Reading side-chain swaps in a minibinder for COMM domain-containing protein 3

The target, human COMM domain-containing protein 3: MELSESVQKGFQMLADPRSFDSNAFTLLLRAAFQSLLDAQADEAVLDHPDLKHIDPVVLKHCHAAAATYILEAGKHRADKSTLSTYLEDCKFDRERIELFCTEYQNNKNSLEILLGSIGRSLPHITDVSWRLEYQIKTNQLHRMYRPAYLVTLSVQNTDSPSYPEISFSCSMEQLQDLVGKLKDASKSLERATQL

The starting design, a 93-residue minibinder: SKKLLKKLKKKLKKLKKKYGNEDGIHKLVYDLMEEIYNLFEKHDVSEKYEEQLDNYMDELIENDMSEDEALDLFMKLLSLFSDVAYEIIEANS

Here is the predicted structure of the unmutated complex.
């Protein structure tokens, strides 16, 4: 995992208690995850009163560095050992290392979903399976069964040696909507290749 | 190849007559086959994918598929769409 000098300088400042006290560090770290994972997030994530004593240039630099590192770690599926080693090299104390690793682990599933949705194309599907499921809704007097399709995809990502499985339940109407979205993707491919 | 694309187009027209006005999974199979064909018509892709679609079309034409069989074919076509889209993107990156 290759990281820029800007990211490294940001982490050196995040490690320094003179630059970031413990509360400010916690707030900045959580703001970085919020900026990545919340579609409604904007620059207001940094408007906390307890961050106002920090130089805005330093604050924005460290926020960008944390967000960049979290994305790169997520792309490479970094484990706790990898995170701990990097943070130790950046001179983080034990408390900051543990907090970072805890927040990363708590947000790991959401980060993996985000990274699967970011890209120029659909992930490369290597295998597809399905099964028909029936749901019984006891509070609906006129229906005993509601068919649904549990679809499982095996997906190959260029950044990972594993093939994660994605499972979802869908109706016939959702399959129809999927085909419509594939038609939209085809039009986007046509425009992109003609430029 | 132009010869294979012409063959696919003929099969697609036959499938449209049989399934184009239906509701259900057989219609969705047809719709997805049509969309993959449109990718072949507009992009230069490996002939192996054209041959794969040709074989899938033959399965649907030659067999009276159940809904379960048609759904299985639909999922195979999703994988084919993904393979074709991936190749187009890589060729133009």
């Amino acid at each position: 995992m290759e990281l820029s000098e800007s990211v490294q300088k940001g982490f050196q400042m995040l490690a320094d208690p003179r630059s970031f006290d413990s509360n400010a560090f916690t707030l900045l770290l959580r703001a970085a995850f919020q900026s990545l994972l919340d579609a409604q997030a904007d620059e207001a994530v940094l408007d906390h009163p307890d961050l106002k004593h920090i130089d805005p240039v330093v604050l924005k630099h460290c926020h960008a560095a944390a967000a960049t590192y979290i994305l790169e770690a997520g792309k490479h599926r970094a484990d706790k050992s990898t995170l701990s080693t990097y943070l130790e090299d950046c001179k983080f104390d034990r408390e900051r290392i543990e907090l970072f690793c805890t927040e990363y682990q708590n947000n790991k599933n959401s980060l993996e979903i985000l990274l699967g949705s970011i890209g120029r194309s659909l992930p490369h599907i290597t295998d597809v399976s399905w099964r028909l499921e029936y749901q019984i809704k006891t509070n609906q007097l006129h229906r005993m069964y509601r068919p649904a399709y549990l679809v499982t995809l095996s997906v190959q990502n260029t950044d990972s040696p594993s093939y994660p499985e994605i499972s979802f339940s869908c109706s016939m109407e959702q399959l129809q909507d999927l085909v419509g979205k594939l038609k939209d993707a085809s039009k986007s491919l046509e425009r992109a290749t003609q430029l | 190849s132009k010869k294979l694309l012409k063959k696919l187009k003929k099969k697609l027209k036959k499938l449209k007559k049989k399934y184009g006005n239906e509701d259900g999974i057989h219609k969705l199979v047809y719709d997805l086959m049509e969309e993959i064909y449109n990718l072949f018509e507009k992009h230069d892709v490996s002939e192996k994918y054209e041959e794969q679609l040709d074989n899938y079309m033959d399965e649907l034409i030659e067999n009276d598929m159940s809904e379960d069989e048609a759904l299985d074919l639909f999922m195979k076509l999703l994988s084919l769409f993904s393979d074709v889209a991936y190749e187009i993107i890589e060729a133009n990156s």

The site on the target has two parts. One consists of a loop (L122, P123) and strands (H124 to V128, W130, Y149, V151), offering both nonpolar side chains and backbone groups. The other is a helical stretch from M172 to T193, where hydrophobic residues such as L175, V179, L182 and L189 lie among polar ones such as K183, S186 and E190.

All structures and binding outcomes here are computational estimates, and none has been measured. The starting design has no reliably predicted position on the target. Each candidate is built on the best design so far and compared with it, and swaps always refer to binder residues.

Candidate 1. What happens when a leucine and a phenylalanine trade places in helix 4, through L71→F/F81→L? Prediction: the outlook for binding is as poor as before. The binder still has no dependable placement, so there are no contacts to interpret, and the starting design stays.

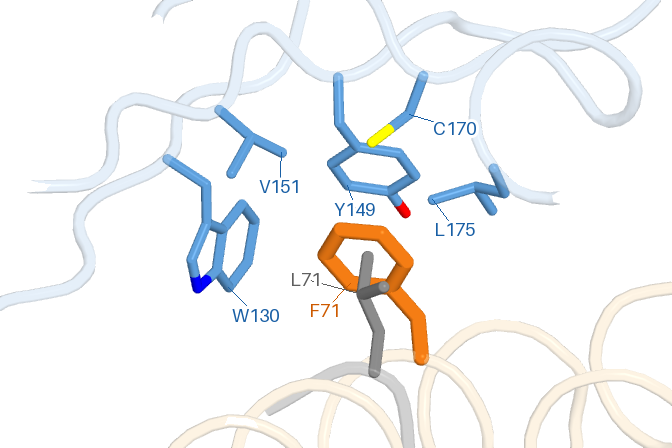
The L71→F swap, with the old side chain in gray, the new one in orange, and target W130, Y149, V151 and L175 in blue. Here and below, any dashes link polar atoms that lie close in one sampled model; the text counts only contacts that most of the models share.

Candidate 2. Does E35→I/S82→Q, which removes a charge from helix 2 and lengthens a polar side chain in helix 4, make a difference? Prediction: no gain in affinity is expected. Together these swaps are not enough to settle the binder on the target, and the candidate is set aside.

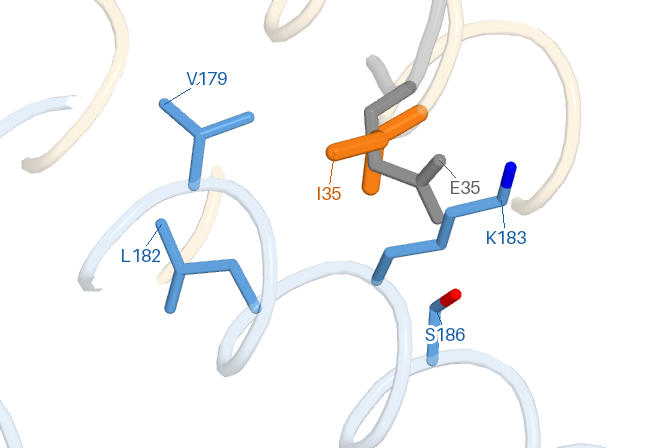
The E35→I swap, shown with target V179, L182, K183 and S186.

Candidate 3. How does the binder fare with I88→Y/I89→T, which puts two hydroxyl-bearing side chains near the end of helix 4? Prediction: the complex looks no more stable than at the start. With the binder's position still uncertain, the result says little about what either spot prefers. Both isoleucines remain.

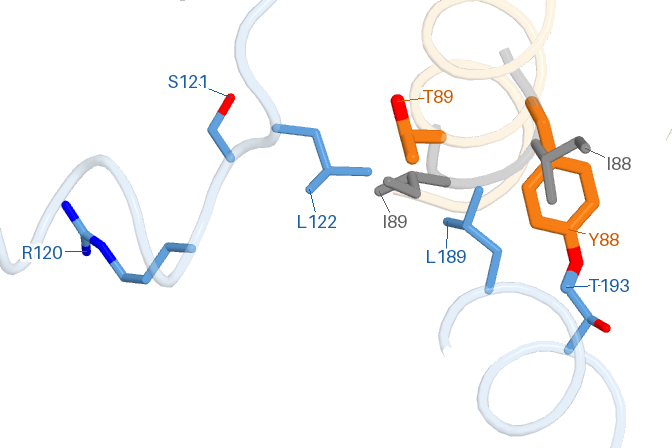
The I88→Y/I89→T swaps, with target R120, L122, L189 and T193.

Candidate 4. What about L39→H/N92→S, with a more polar residue in helix 2 and a smaller one in helix 4? Prediction: computed binding remains equally poor. No trustworthy arrangement of the two proteins emerges, and neither swap is kept.

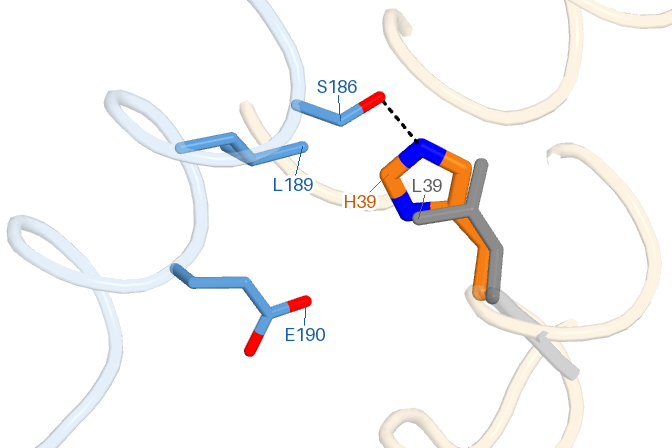
The L39→H swap beside target S186, L189 and E190.

Candidate 5. What follows from E35→I/S79→L, which adds a hydrophobic side chain to each of helices 2 and 4? Prediction: the pair is predicted to stabilize the complex. The binder now takes a defined position, with I35 against target K183 and L79 lying across target I125, T126, D127 and V128. Isoleucine plausibly suits the hydrocarbon stem of the lysine, while leucine can cover more of the strand than serine. E35→I brings no benefit in candidate 2, which points toward the leucine or the combination, but neither swap is tested alone. Both carry forward in the new best design so far.

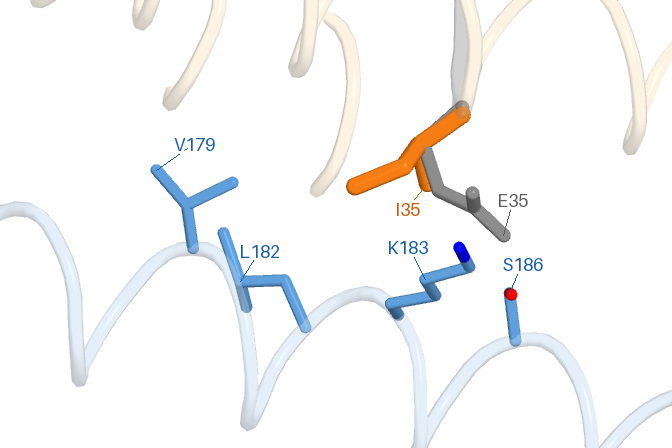
The E35→I swap among target V179, L182, K183 and S186.

Candidate 6. How does H43→S/M75→Y play out, shrinking a loop residue and putting a ring into helix 4? Prediction: predicted affinity decreases. Binder H43 rests against target T193, which serine only grazes. Binder M75 fits against target V128, W130 and V151, whereas tyrosine exchanges V128 for L132 and hydrogen bonds to the W130 backbone. The binder shifts, gaining contacts through its L28 and E67, but its D68 and L71 leave target W130 and its K42 loses a salt bridge to target E190. Those losses may outweigh the gains, and the candidate is dropped.

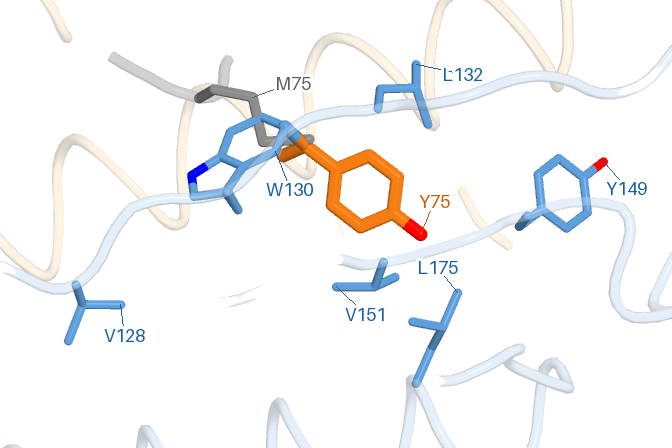
The M75→Y swap, with target V128, W130, L132 and V151.

Candidate 7. What is the effect of H43→N/D72→M, an amide in the loop and a nonpolar chain replacing an acid in helix 4? Prediction: predicted affinity decreases sharply. Beforehand, binder H43 contacts target T193 and binder D72 just brushes target W130. Afterward, the binder cannot be placed with confidence. Such modest contacts do not explain so large a fall. Neither swap is retained.

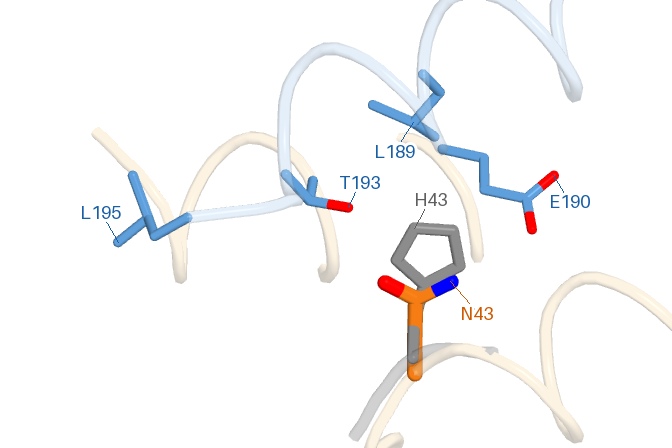
The H43→N swap near target L189, E190, T193 and L195.

Candidate 8. Where does M75→I/Y86→H, with both swaps in helix 4, leave the design? Prediction: it is predicted to destabilize the complex severely. Binder M75 had been nestled against target V128, W130 and V151, and binder Y86 against target H124, but now no clear binding position remains. Branched isoleucine may lack methionine's reach and flexibility, and histidine offers a smaller, more polar ring than tyrosine. Either could be responsible, and both are discarded.

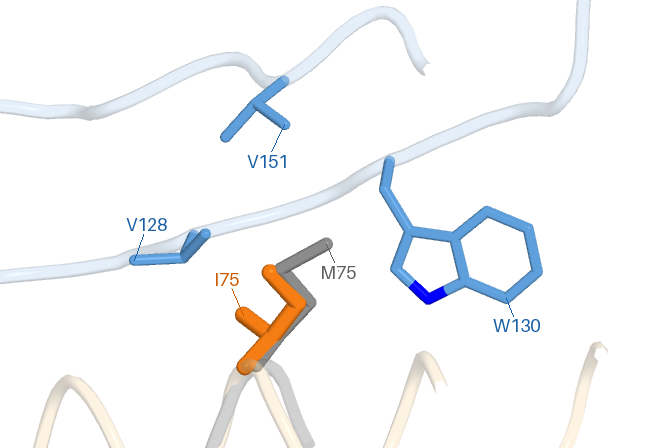
The M75→I swap, shown with target V128, W130 and V151.

Candidate 9. What do two serines do, introduced in the loop and helix 4 by H43→S/L79→S? Prediction: the modelled complex is destabilized. Binder S79 hydrogen bonds to the backbone of target I125 but gives up leucine's broad contact along that strand, and binder S43 has no lasting partner. The salt bridge from binder K42 to target E190 also goes, although binder L28, S82 and Y86 gain contacts. Candidate 6 shares both H43→S and the broken bridge, so the missing leucine cannot take all the blame. The binder keeps H43 and L79.

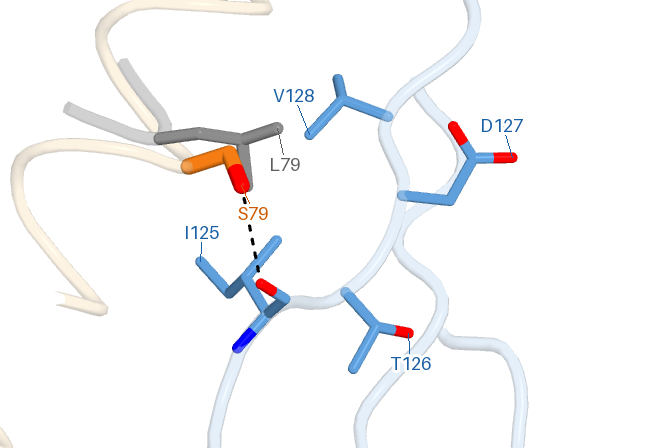
The L79→S swap alongside target I125, T126, D127 and V128.

Candidate 10. Does a single added hydroxyl in helix 4, F81→Y, matter? Prediction: predicted affinity increases slightly. Tyrosine preserves phenylalanine's contact with target L182 and adds hydrogen bonds to the target backbone at L182 and S186. This swap comes alone, so the small gain belongs to it, probably because the hydroxyl finds polar partners while the ring keeps its packing. Y81 joins the best design so far.

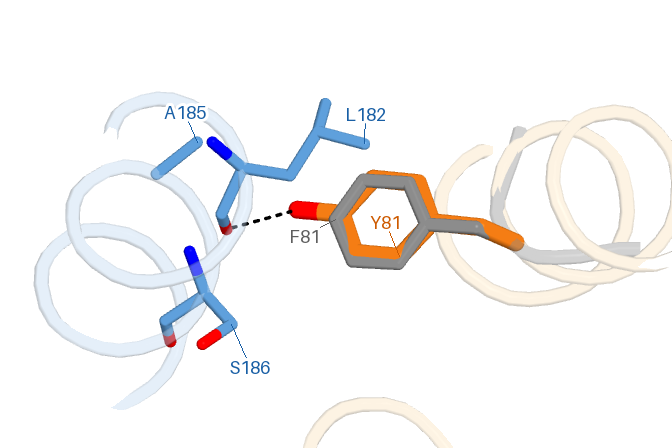
The F81→Y swap, with target L182, A185 and S186.

Candidate 11. What if an acid and an isoleucine exchange positions along helix 4, as in D68→I/I88→D? Prediction: the exchange is predicted to destabilize the complex. Binder D68 had touched target W130 and binder I88 target L189, and the new candidate has no reliable placement. A carboxylate beside a leucine is likely to be costly, since it sheds water without finding a partner, though the swap at 68 may contribute too. Neither carries forward.

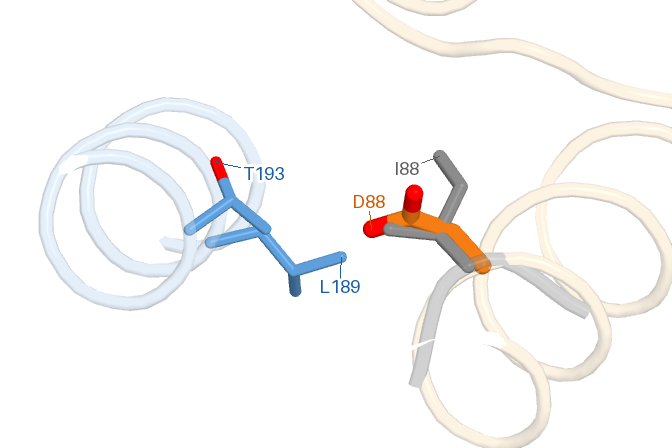
The I88→D swap beside target L189 and T193.

Candidate 12. How does the complex respond to I25→F/Y86→Q, adding a ring to helix 2 and removing one from helix 4? Prediction: predicted affinity is about the same. Where binder I25 skims target M172, phenylalanine presses against both M172 and Y149, and binder L28 also reaches M172. Glutamine at binder position 86 maintains the contact with target H124. Extra contacts evidently need not bring a net gain, and the best design so far stands.

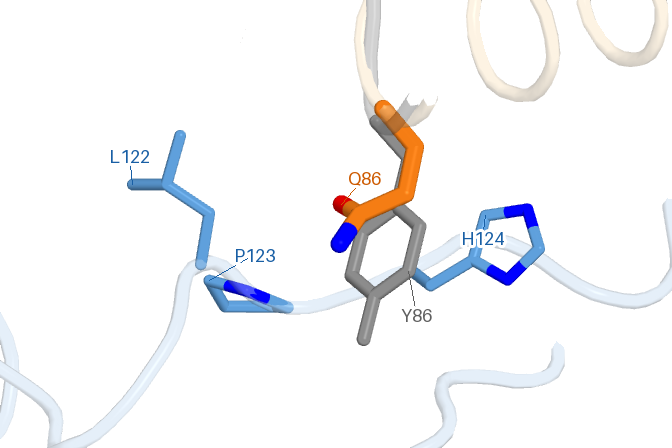
The Y86→Q swap, with target L122, P123 and H124.

Candidate 13. What comes of F74→M/N92→Q, two more flexible side chains in helix 4? Prediction: the computed stability of the complex hardly changes. Binder position 74 switches from target V179 to L175, while position 92 stays on target T193. Binder M75 and Y86 gain contacts with target S129 and S121, respectively, but binder D72 and L79 lose packing on the strand. These changes may roughly cancel, and the swaps are not adopted.

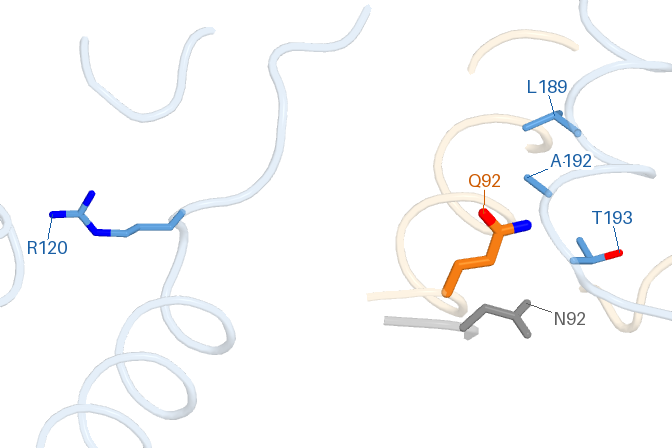
The N92→Q swap near target R120, L189, A192 and T193.

Candidate 14. What does lengthening two helix 4 side chains with L71→M/S82→Q do? Prediction: predicted affinity increases greatly. Binder M71 retains leucine's contacts with target W130 and Y149 and also reaches L175, spanning the strand and helical parts of the site. Binder Q82 hydrogen bonds to the backbone of target I125, as serine does, and packs against that residue too. Binder Y86 gains a hydrogen bond to the target P123 backbone, while binder D72 and L79 lose packing against target W130 and D127, respectively.

Longer reach with the old partners preserved is a plausible explanation. The credit cannot be divided, and candidate 2 shows that S82→Q does not guarantee a gain in every setting. Both swaps enter the best design so far.

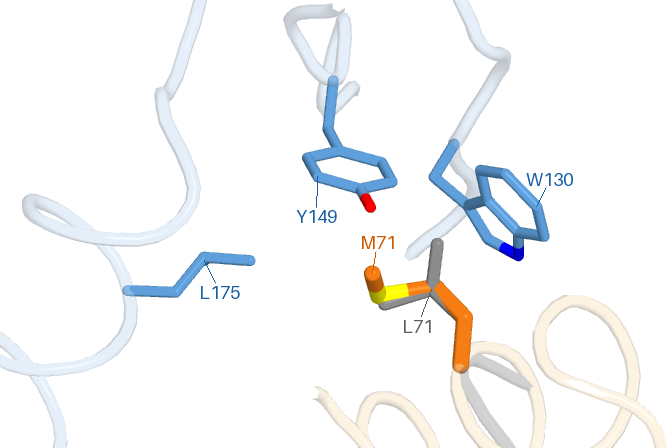
The L71→M swap, with the earlier binder overlaid on the new model beside target W130, Y149 and L175.

Candidate 15. How do a lysine in the loop and a tryptophan in helix 4, H43→K/Q82→W, compare? Prediction: little changes in expected affinity. Binder H43 by now only brushes target E190 and T193, whereas lysine hydrogen bonds to both. Tryptophan covers target I125, V128 and L153 but forfeits glutamine's backbone hydrogen bond. Binder D72 and L79 gain strand contacts, while binder K42 loses its salt bridge and Y86 parts from target L122. Gains and losses appear to balance, so the binder keeps H43 and Q82.

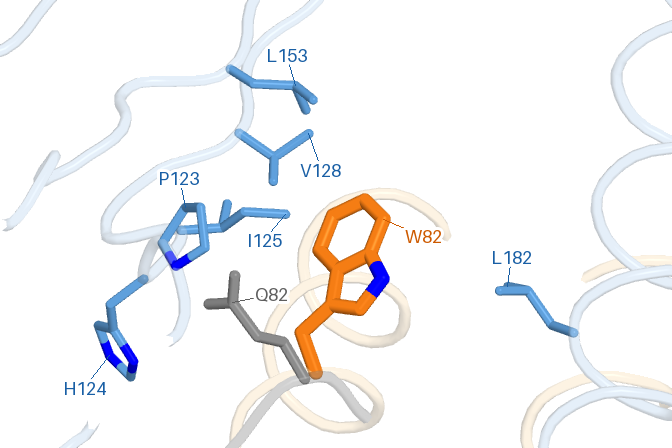
The Q82→W swap among target I125, V128, L153 and L182.

Candidate 16. Do the conservative swaps K42→R/I89→V, in helices 2 and 4, alter anything? Prediction: modelled affinity stays roughly level. Arginine reproduces lysine's packing and salt bridge with target E190. Isoleucine sits against target L189, but the shorter valine only grazes it and target R120, and binder I88 loses its hold on L189 as well. This end of the interface seems to tolerate some loosening. The swaps are not kept.

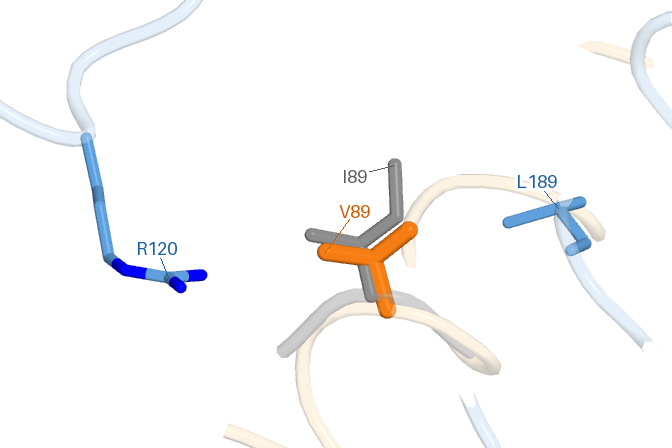
The I89→V swap, with target R120 and L189.

Candidate 17. What does a negative charge in a binder loop, from N21→D, contribute? Prediction: the complex is predicted to be about as stable as before. Neither side chain has a persistent contact with the target, which fits the result, although binder Y86 loses its packing against target H124. N21 stays.

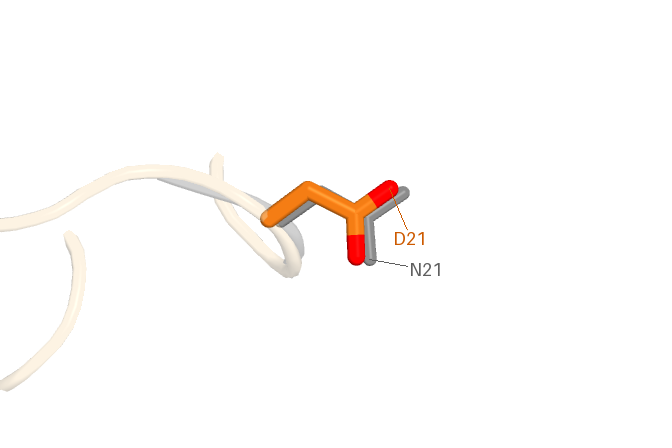
The N21→D swap, with no target residue near enough to be drawn.

The best design overall is candidate 14, which carries E35→I/L71→M/S79→L/F81→Y/S82→Q. Its predicted binding is far better than that of the starting design, and its interface is modelled with moderate confidence.

Its sequence: SKKLLKKLKKKLKKLKKKYGNEDGIHKLVYDLMEIIYNLFEKHDVSEKYEEQLDNYMDELIENDMSEDEAMDLFMKLLLLYQDVAYEIIEANS

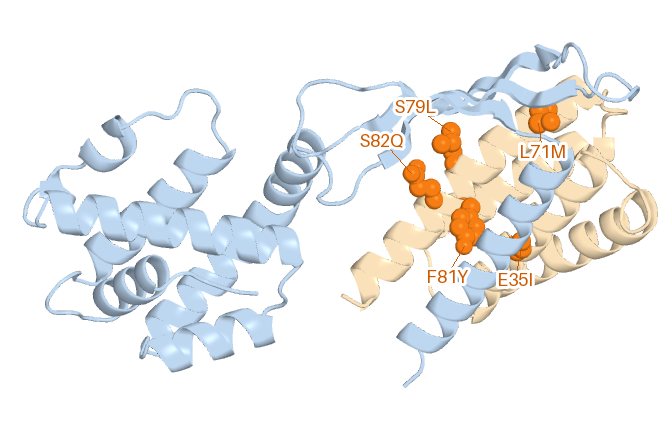
The whole final complex, with the target in pale blue, the binder in pale orange and the side chains that differ from the start as orange spheres.

Along the target's strands and loop, the predictions favor a binder helix with long nonpolar side chains beside polar groups that reach the backbone. Methionines at binder 71 and 75 meet target W130, as do binder D68 and D72, and leucine at 79 covers target I125 and V128. Glutamine at binder 82 and tyrosine at 86 combine packing with hydrogen bonds to the target backbone at I125 and P123, although tryptophan at 82 and glutamine at 86 are each tolerated in paired swaps.

Along the target's helical stretch, the predictions favor hydrophobic residues at binder 28, 35, 39, 74, 88 and 89, following the surface from target M172 to L189. They slightly prefer tyrosine to phenylalanine at binder 81, and accept lysine or arginine at 42, opposite target E190.

The predictions argue against serine or asparagine at binder 43, methionine at 72, tyrosine or isoleucine at 75, serine at 79, histidine at 86, and exchanging the acid at 68 with the isoleucine at 88. Each of these warnings rests on a paired swap, so individual blame is uncertain. Overall, they favor side chains that extend their reach while keeping the partners they already have.